Nanobody variants against a LacI family regulator

The target was a LacI family DNA-binding transcriptional regulator from Streptomyces, possibly just one domain of it. The site was mostly helical, a patch of leucines and alanines bordered by charged side chains.

The target sequence was: MEQAEVNRAGGGRTRKRTARPRQGPSMGDVARLAGVSSQTVSRVSNGFAGVSEETRRLVLAAMRELGY

The starting binder, a nanobody of 121 residues, was: QVQLQESGGGLVQPGGSLRLSCAASGFTLSGNYNIWVRQAPEKGLEWVSTIGGDGRTIYYKESVKGRFTVSRDNAKNTLYLQMNSLKPEDAAQYYCATLMLDSDGIPSFYRGQGTQVTVSS

A model of the two together, with the target as the first chain:
Amino acid sequence: MEQAEVNRAGGGRTRKRTARPRQGPSMGDVARLAGVSSQTVSRVSNGFAGVSEETRRLVLAAMRELGY
Amino acid sequence: QVQLQESGGGLVQPGGSLRLSCAASGFTLSGNYNIWVRQAPEKGLEWVSTIGGDGRTIYYKESVKGRFTVSRDNAKNTLYLQMNSLKPEDAAQYYCATLMLDSDGIPSFYRGQGTQVTVSS
């Protein structure tokens, strides 16, 4: 159950170390407008064919609306 | 036909509160991602908050987290944004919106006319 979700902090990867303030829309903003994960937005941006056509259309529309 | 109508904007002092409402018709808010966005003069559209179709997935833009609360009343088909501790940088035209595919599979971004929020001392 979760309201917000993205609790994928498991990684043992880089701790979040962003020093750059957000200046415009982010992939996260697009994801939240389109109702998908940030990974899905990244996959659409990169032309990954494994994303469903409906999902791709929603993501591209969200990018357009936010000016991403 | 899909329609969204925002209300509840107005003038408040810094630190004040407003509650925005968005009445939807022509579709049900539950089952869709429902979104608040805002636009200040001469700026682009800025995402503010999202509530998912099941009402359990909720996100906020970092700068409003802890001050704004999105909610939905499914019986009234109405989306709300409670805004507390308002700051001058929150002043904008606020829109509720939904992004969905129409019957032909074409994505459409539906939003209303917006409601103005002004914050000044």
């Amino acid at each position: 159950m979760e309201q917000a979700e993205v609790n994928r902090a498991g990684g043992g990867r880089t701790r979040k170390r962003t020093a750059r303030p957000r200046q415009g829309p982010s992939m996260g903003d697009v994801a939240r407008l389109a109702g998908v994960s940030s990974q899905t937005v990244s996959r659409v941006s990169n032309g990954f064919a494994g994303v469903s056509e409906e999902t791709r259309r929603l993501v591209l529309a969200a990018m357009r609306e936010l000016g991403y | 036909q899909v329609q969204l109508q925002e209300s509840g904007g107005g003038l408040v002092q810094p630190g004040g509160s407003l509650r925005l409402s968005c009445a939807a018709s022509g579709f049900t808010l539950s089952g869709n991602y429902n979104i608040w966005v805002r636009q200040a003069p001469e700026k682009g559209l800025e995402w503010v908050s999202t509530i998912g179709g099941d009402g359990r997935t909720i996100y906020y833009k970092e700068s409003v987290k802890g001050r704004f609360t999105v909610s939905r009343d499914n019986a009234k088909n109405t989306l709300y944004l409670q805004m507390n501790s308002l700051k001058p940088e929150d002043a904008a035209q606020y829109y509720c919106a939904t992004l969905m595919l129409d019957s032909d599979g074409i994505p459409s971004f539906y939003r209303g006319q917006g409601t103005q929020v002004t914050v000044s001392s």

Every structure and binding outcome here came from computation, and none from experiment. Residues are numbered sequentially along each chain, without an antibody scheme.

In the starting model, the binder's CDR3 lay against target L33, A34 and the stretch from E54 to E65. CDR1, CDR2 and framework W47 met target D29, R32, L33 and G35. Each variant was built on the best design so far, which I call the working design.

With N34M swapped into CDR1, the binder ended up stronger in the prediction. Neither side chain touched the target steadily, so the effect was probably indirect. The pose shifted: binder Y33 gained contact with target A34, binder D104 and I106 reached target R57, and binder K61 left the like charge of target R22. This became the working design.

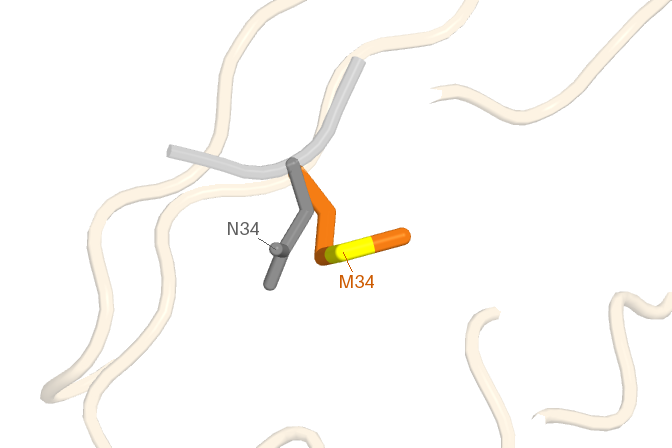
N34M, with the old side chain gray and the new one orange; target residues, blue in close-ups, are too distant to appear. These views use one predicted model apiece and draw its polar contacts as dashes; the text follows the consensus of the predictions, so the two can differ.

Should the binder carry Y59W and F109D, the prediction ran, its affinity would fall sharply. Y59 in CDR2 had rested against target R32, and F109 in CDR3 against target L33 and E65. No reliable pose emerged, and either edit could have been responsible.

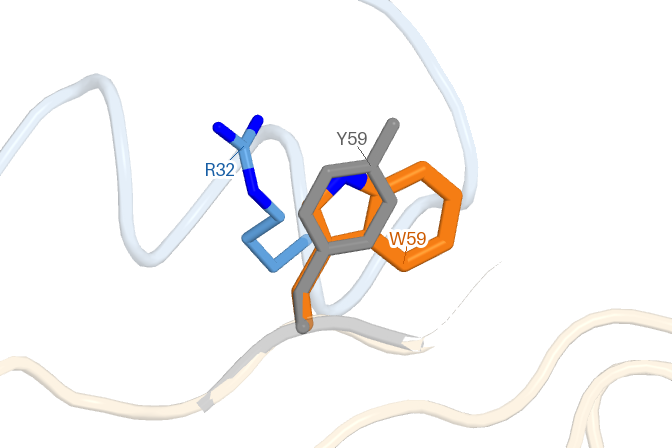
Y59W overlaid on the earlier pose, beside target R32.

My computed forecast for L99S was much weaker binding. This CDR3 leucine had sat among target L58, A61 and A62. A small, polar serine would presumably leave that hydrophobic surface uncovered.

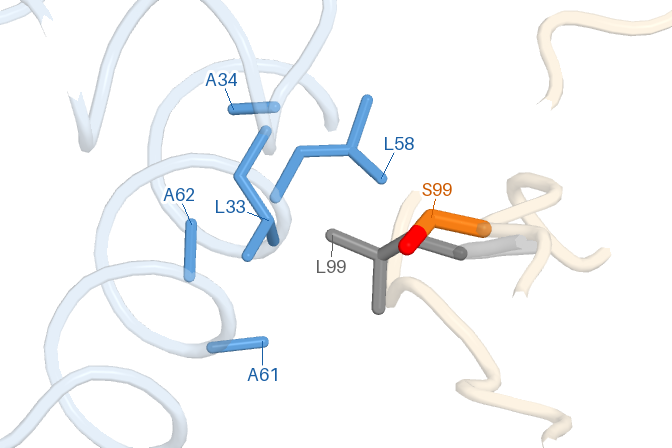
L99S overlaid on the earlier pose, with target L33, A34, L58, A61 and A62.

The T50D variant was expected to bind far less avidly than the working design. The CDR2 threonine had formed a hydrogen bond to the backbone of target R32. Aspartate has no hydroxyl to donate such a bond, and may also have put a charge where water was scarce.

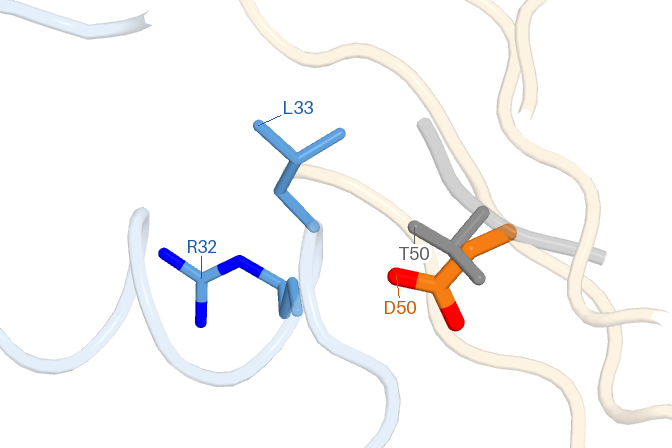
T50D with target R32 and L33.

Next came F109S, and the result was a far looser binder in the model. This edit isolated the ring that had touched target L33 and E65. Serine offers little nonpolar surface, which likely explained the loss.

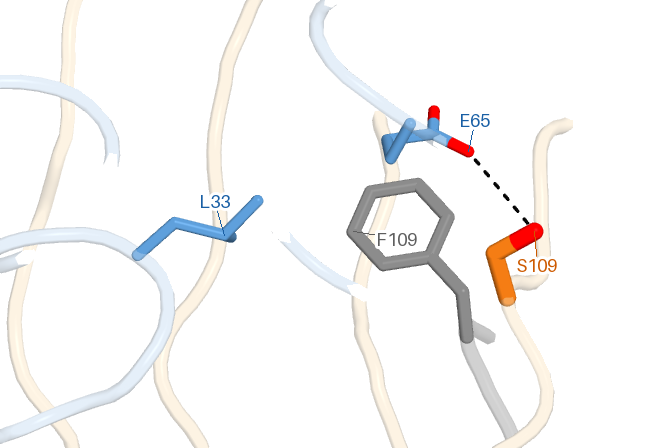
F109S with target L33 and E65.

Swapping in L101Y and F109W left a much weaker predicted binder. L101 in CDR3 had leaned on target E54 and L58, and F109 on target L33 and E65. Both replacements were bulkier, so crowding was plausible, though the variant had no dependable pose to confirm it.

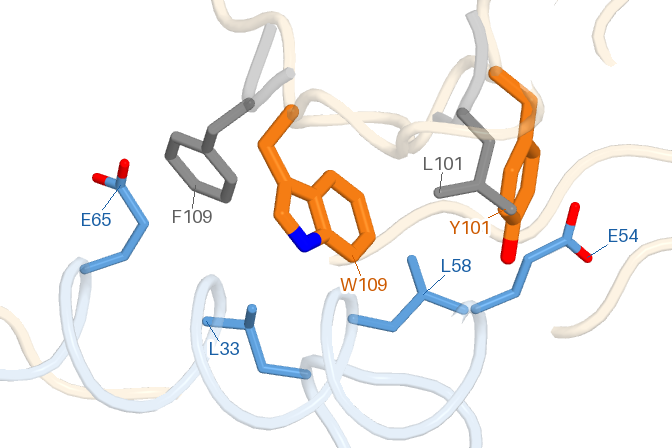
L101Y and F109W overlaid on the earlier pose, with target L33, E54, L58 and E65.

When the binder carried Y59D, its modelled affinity fell steeply. An aspartate near target R32 might sound attractive, since their charges are opposite. But tyrosine had offered the arginine a broad, flat surface, and the short acid apparently could not replace it.

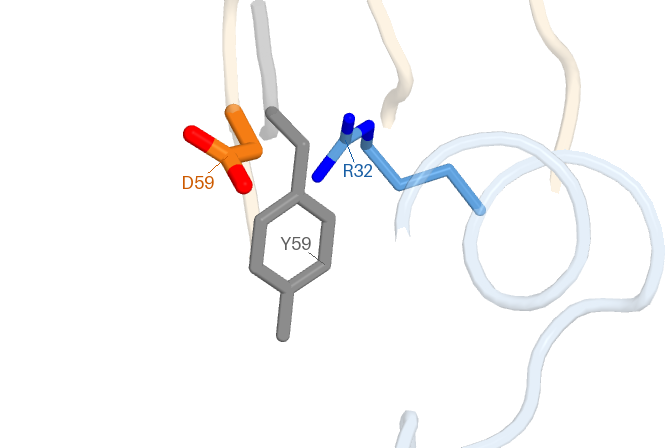
Y59D beside target R32.

The computed verdict on Y33N with I35Y was weaker binding. In CDR1, Y33 had covered target L33, A34 and G35 and made hydrogen bonds to the backbone there, whereas asparagine only grazed target V6. The new Y35 kept the contact with target L33 and added a hydrogen bond to its backbone. In the shifted pose, binder K61 also formed a salt bridge with target D29. These gains were evidently not enough to offset the other changes.

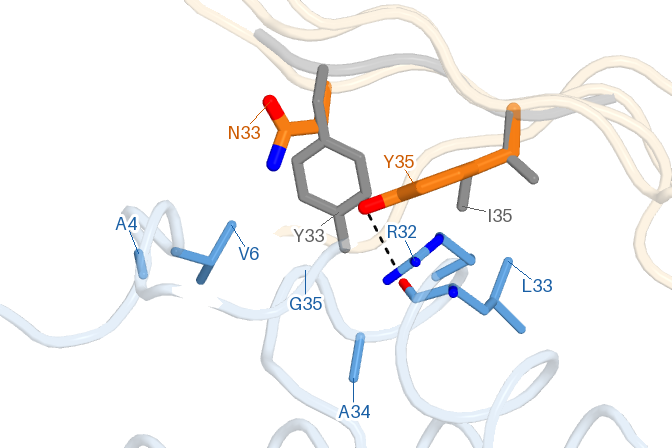
Y33N and I35Y, with the old binder overlaid on the new pose, near target V6, R32, L33, A34 and G35.

The P107V variant was predicted to bind less avidly than the working design. This CDR3 proline had touched target R57 and A61. Valine is also nonpolar, but its branched shape may have fitted poorly against the helix.

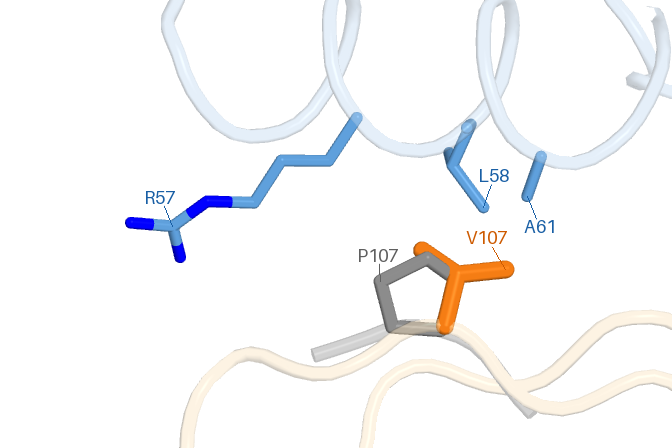
P107V overlaid on the earlier pose, with target R57, L58 and A61.

L101Y was then evaluated alone, and it gave a far looser binder by computation. Leucine had fitted against target E54 and L58, where a long, rigid ring probably lacked room. The edit was thus damaging even without F109W, whose own effect remained unknown.

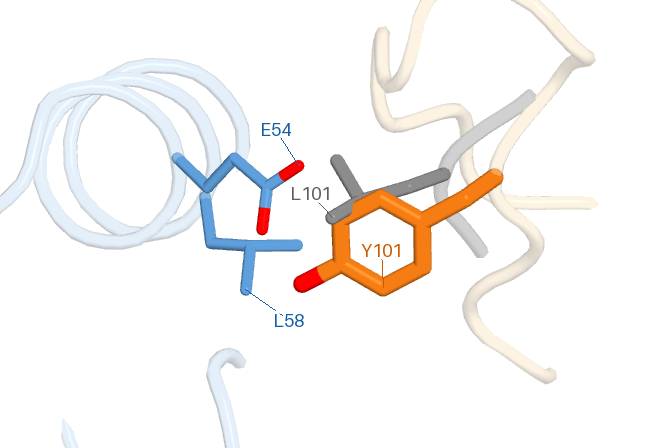
L101Y overlaid on the earlier pose, with target E54 and L58.

With I35F swapped in, the binder came out much weaker in the model. Isoleucine had nestled against target L33, and the variant could not be placed with confidence. Both aromatic replacements here appeared in poorer variants, suggesting that the space suited a smaller, aliphatic side chain.

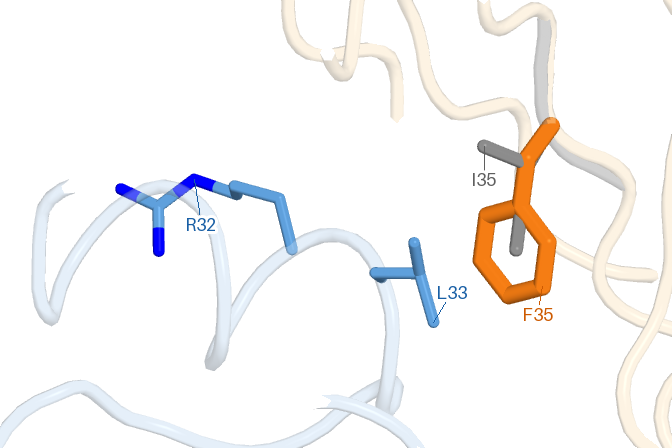
I35F overlaid on the earlier pose, with target R32 and L33.

If the binder carried L101D and F109R, its affinity was expected to plunge. Aspartate would bring a like charge toward target E54 and give up the leucine's contact with target L58. Arginine might pair with target E65, but would be a poor neighbour for target L33. Losing hydrophobic contact was a likely cause, though the two edits were not separated.

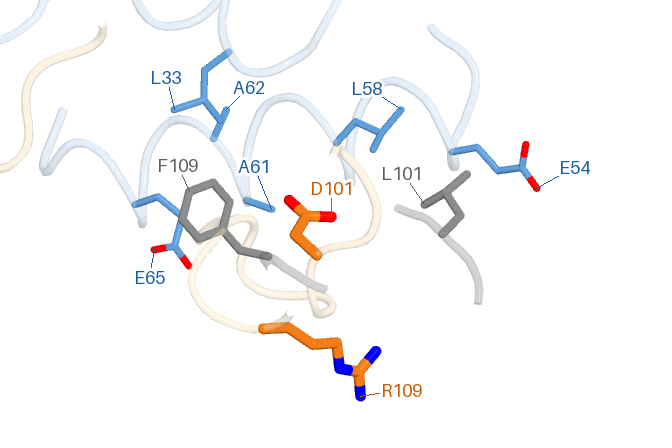
L101D and F109R overlaid on the earlier pose, with target L33, E54, L58 and E65.

My computed forecast for S108V was stronger binding. This CDR3 position made no lasting target contact before or after. The pose shifted, and binder D104 and I106 lost their hold on target R57, so the contacts did not explain the gain. Valine may have influenced the shape of the loop. The working design now carried N34M and S108V.

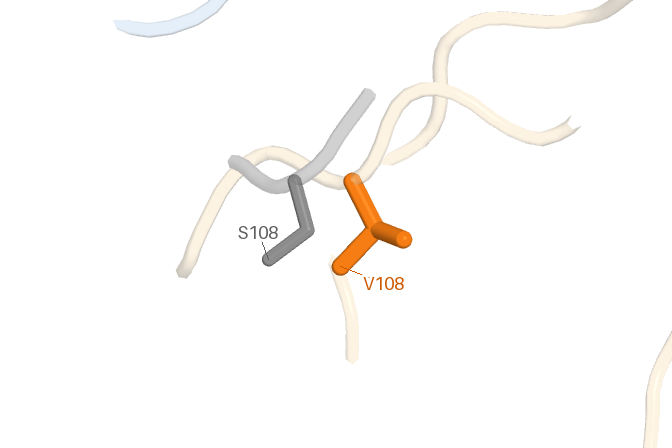
S108V, with no target residue near enough to be drawn.

The variant with Y59M and P107S was predicted to bind far less avidly than this working design. It gave up the ring beside target R32 and put a polar group where proline had met target R57 and A61. Either change could have accounted for the drop.

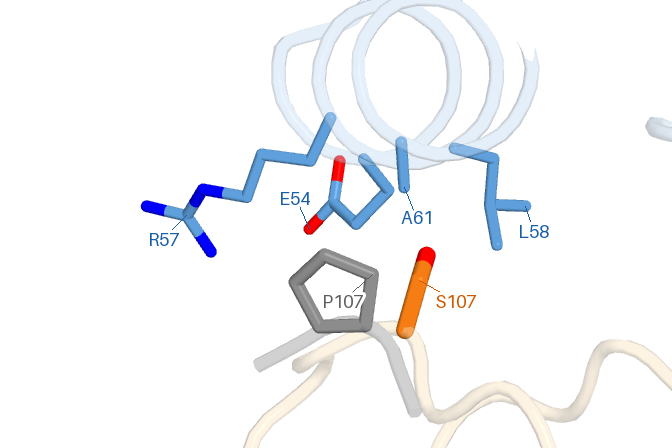
P107S overlaid on the earlier pose, with target E54, R57, L58 and A61.

Then came T50D with F109N, modelled as a far looser binder. The pair removed both the hydroxyl bonded to the backbone of target R32 and the ring against target L33 and E65. T50D had already fared badly alone, so this said little about the asparagine.

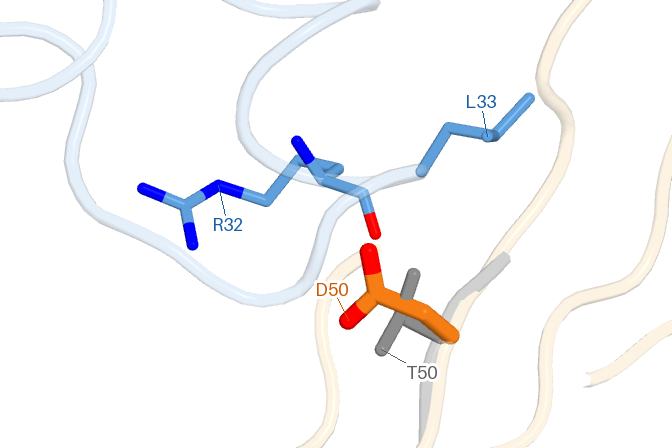
T50D overlaid on the earlier pose, with target R32 and L33.

Swapping in P107E produced a much weaker predicted binder, with no trustworthy pose. Proline had lain against target R57 and A61. Glutamate might have paired with the arginine, but its long, charged side chain probably suited this close, partly nonpolar spot poorly.

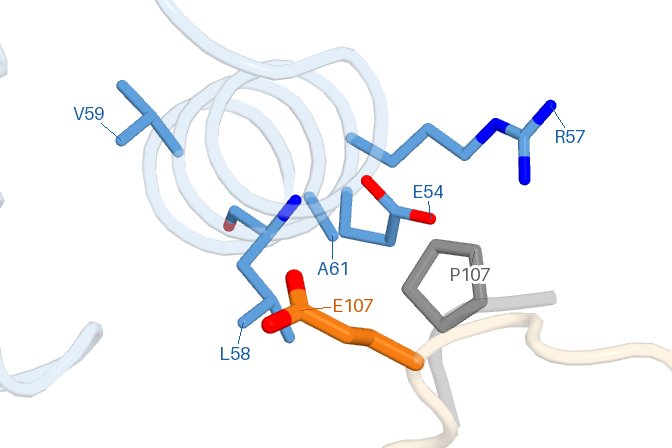
P107E overlaid on the earlier pose, with target E54, R57, L58 and A61.

Should the binder carry Y33N and P107A, the model said, its affinity would rise. Asparagine gave up the tyrosine's hydrogen bonds to the backbone of target L33 and A34, and merely brushed target G35. Alanine kept the contact with target R57 and traded target A61 for L58. Its small methyl group may have let the loop settle against the helix, though neither edit was tested alone. Both joined the working design.

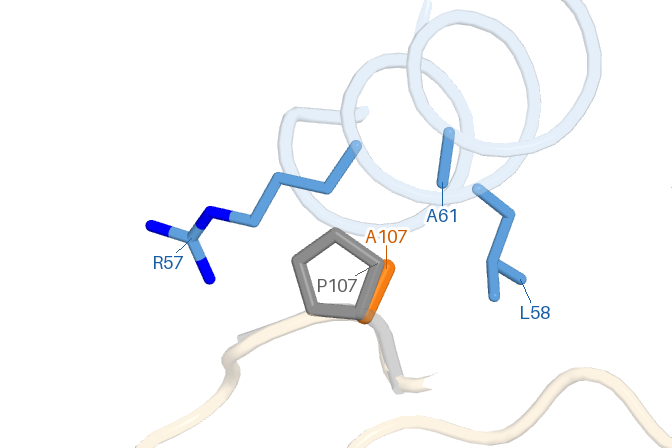
P107A, with the old binder overlaid on the new pose, near target R57, L58 and A61.

The computed verdict on L99I with A107M was far weaker binding. Isoleucine would move the branch point of a leucine that had fitted among target A34, L58, A61 and A62. Methionine would need more room than alanine beside target R57 and L58. Hydrophobicity alone seemed insufficient, though I could not say which shape mattered more.

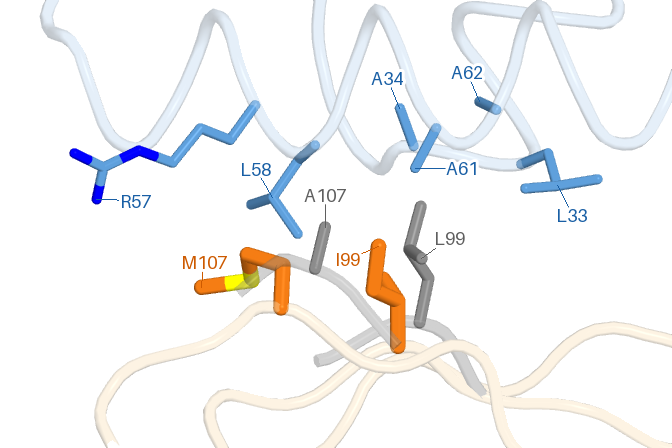
L99I and A107M overlaid on the earlier pose, with target A34, R57, L58, A61 and A62.

The D104S variant was expected to bind about as well as the working design. Neither side chain at this CDR3 position held a steady target contact. Binder Y59 gained a hydrogen bond to target R32 without evident benefit, and the working design kept D104.

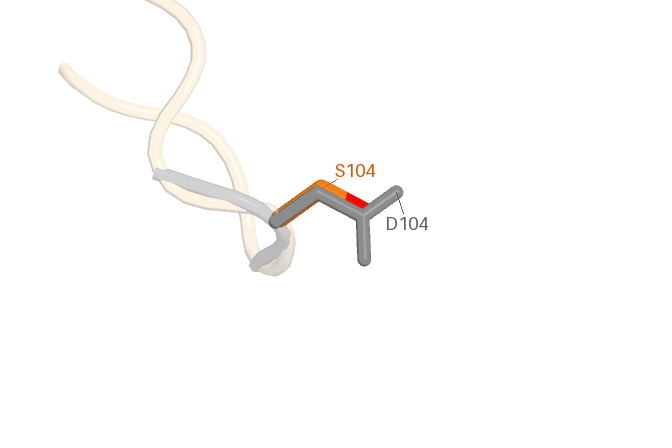
D104S, with no target residue near enough to be drawn.

The best design overall therefore carried Y33N, N34M, P107A and S108V. It was predicted to bind far better than the start, with moderate confidence in its interface.

Its sequence was: QVQLQESGGGLVQPGGSLRLSCAASGFTLSGNNMIWVRQAPEKGLEWVSTIGGDGRTIYYKESVKGRFTVSRDNAKNTLYLQMNSLKPEDAAQYYCATLMLDSDGIAVFYRGQGTQVTVSS

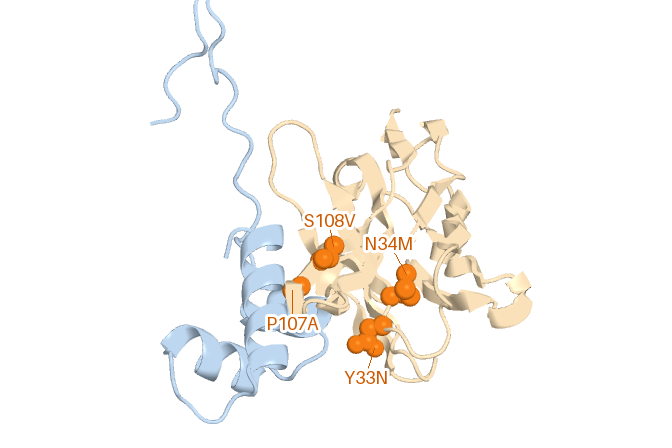
The final complex, with the target pale blue, the binder pale orange and the side chains that differ from the start as orange spheres.

So what did this target want from a binder? The predictions favored closely fitted nonpolar side chains: binder L99 among target A34, L58, A61 and A62, binder L101 beside target E54 and L58, and binder I35 and F109 against target L33. Around target R32, they favored an aromatic tyrosine at binder position 59 and a hydrogen-bonding threonine at 50. Binder W47 and the backbone of G105 also carried contacts, but were never varied.

At binder position 107, the best model had a small alanine, while the tyrosine at 33 was dispensable in that combination. Methionine at 34 and valine at 108 helped without steady target contact. The predictions argued against aromatic bulk at 35 and 101, serine at 99 and 109, and acids at 50, 59 and 107, even with a target arginine nearby.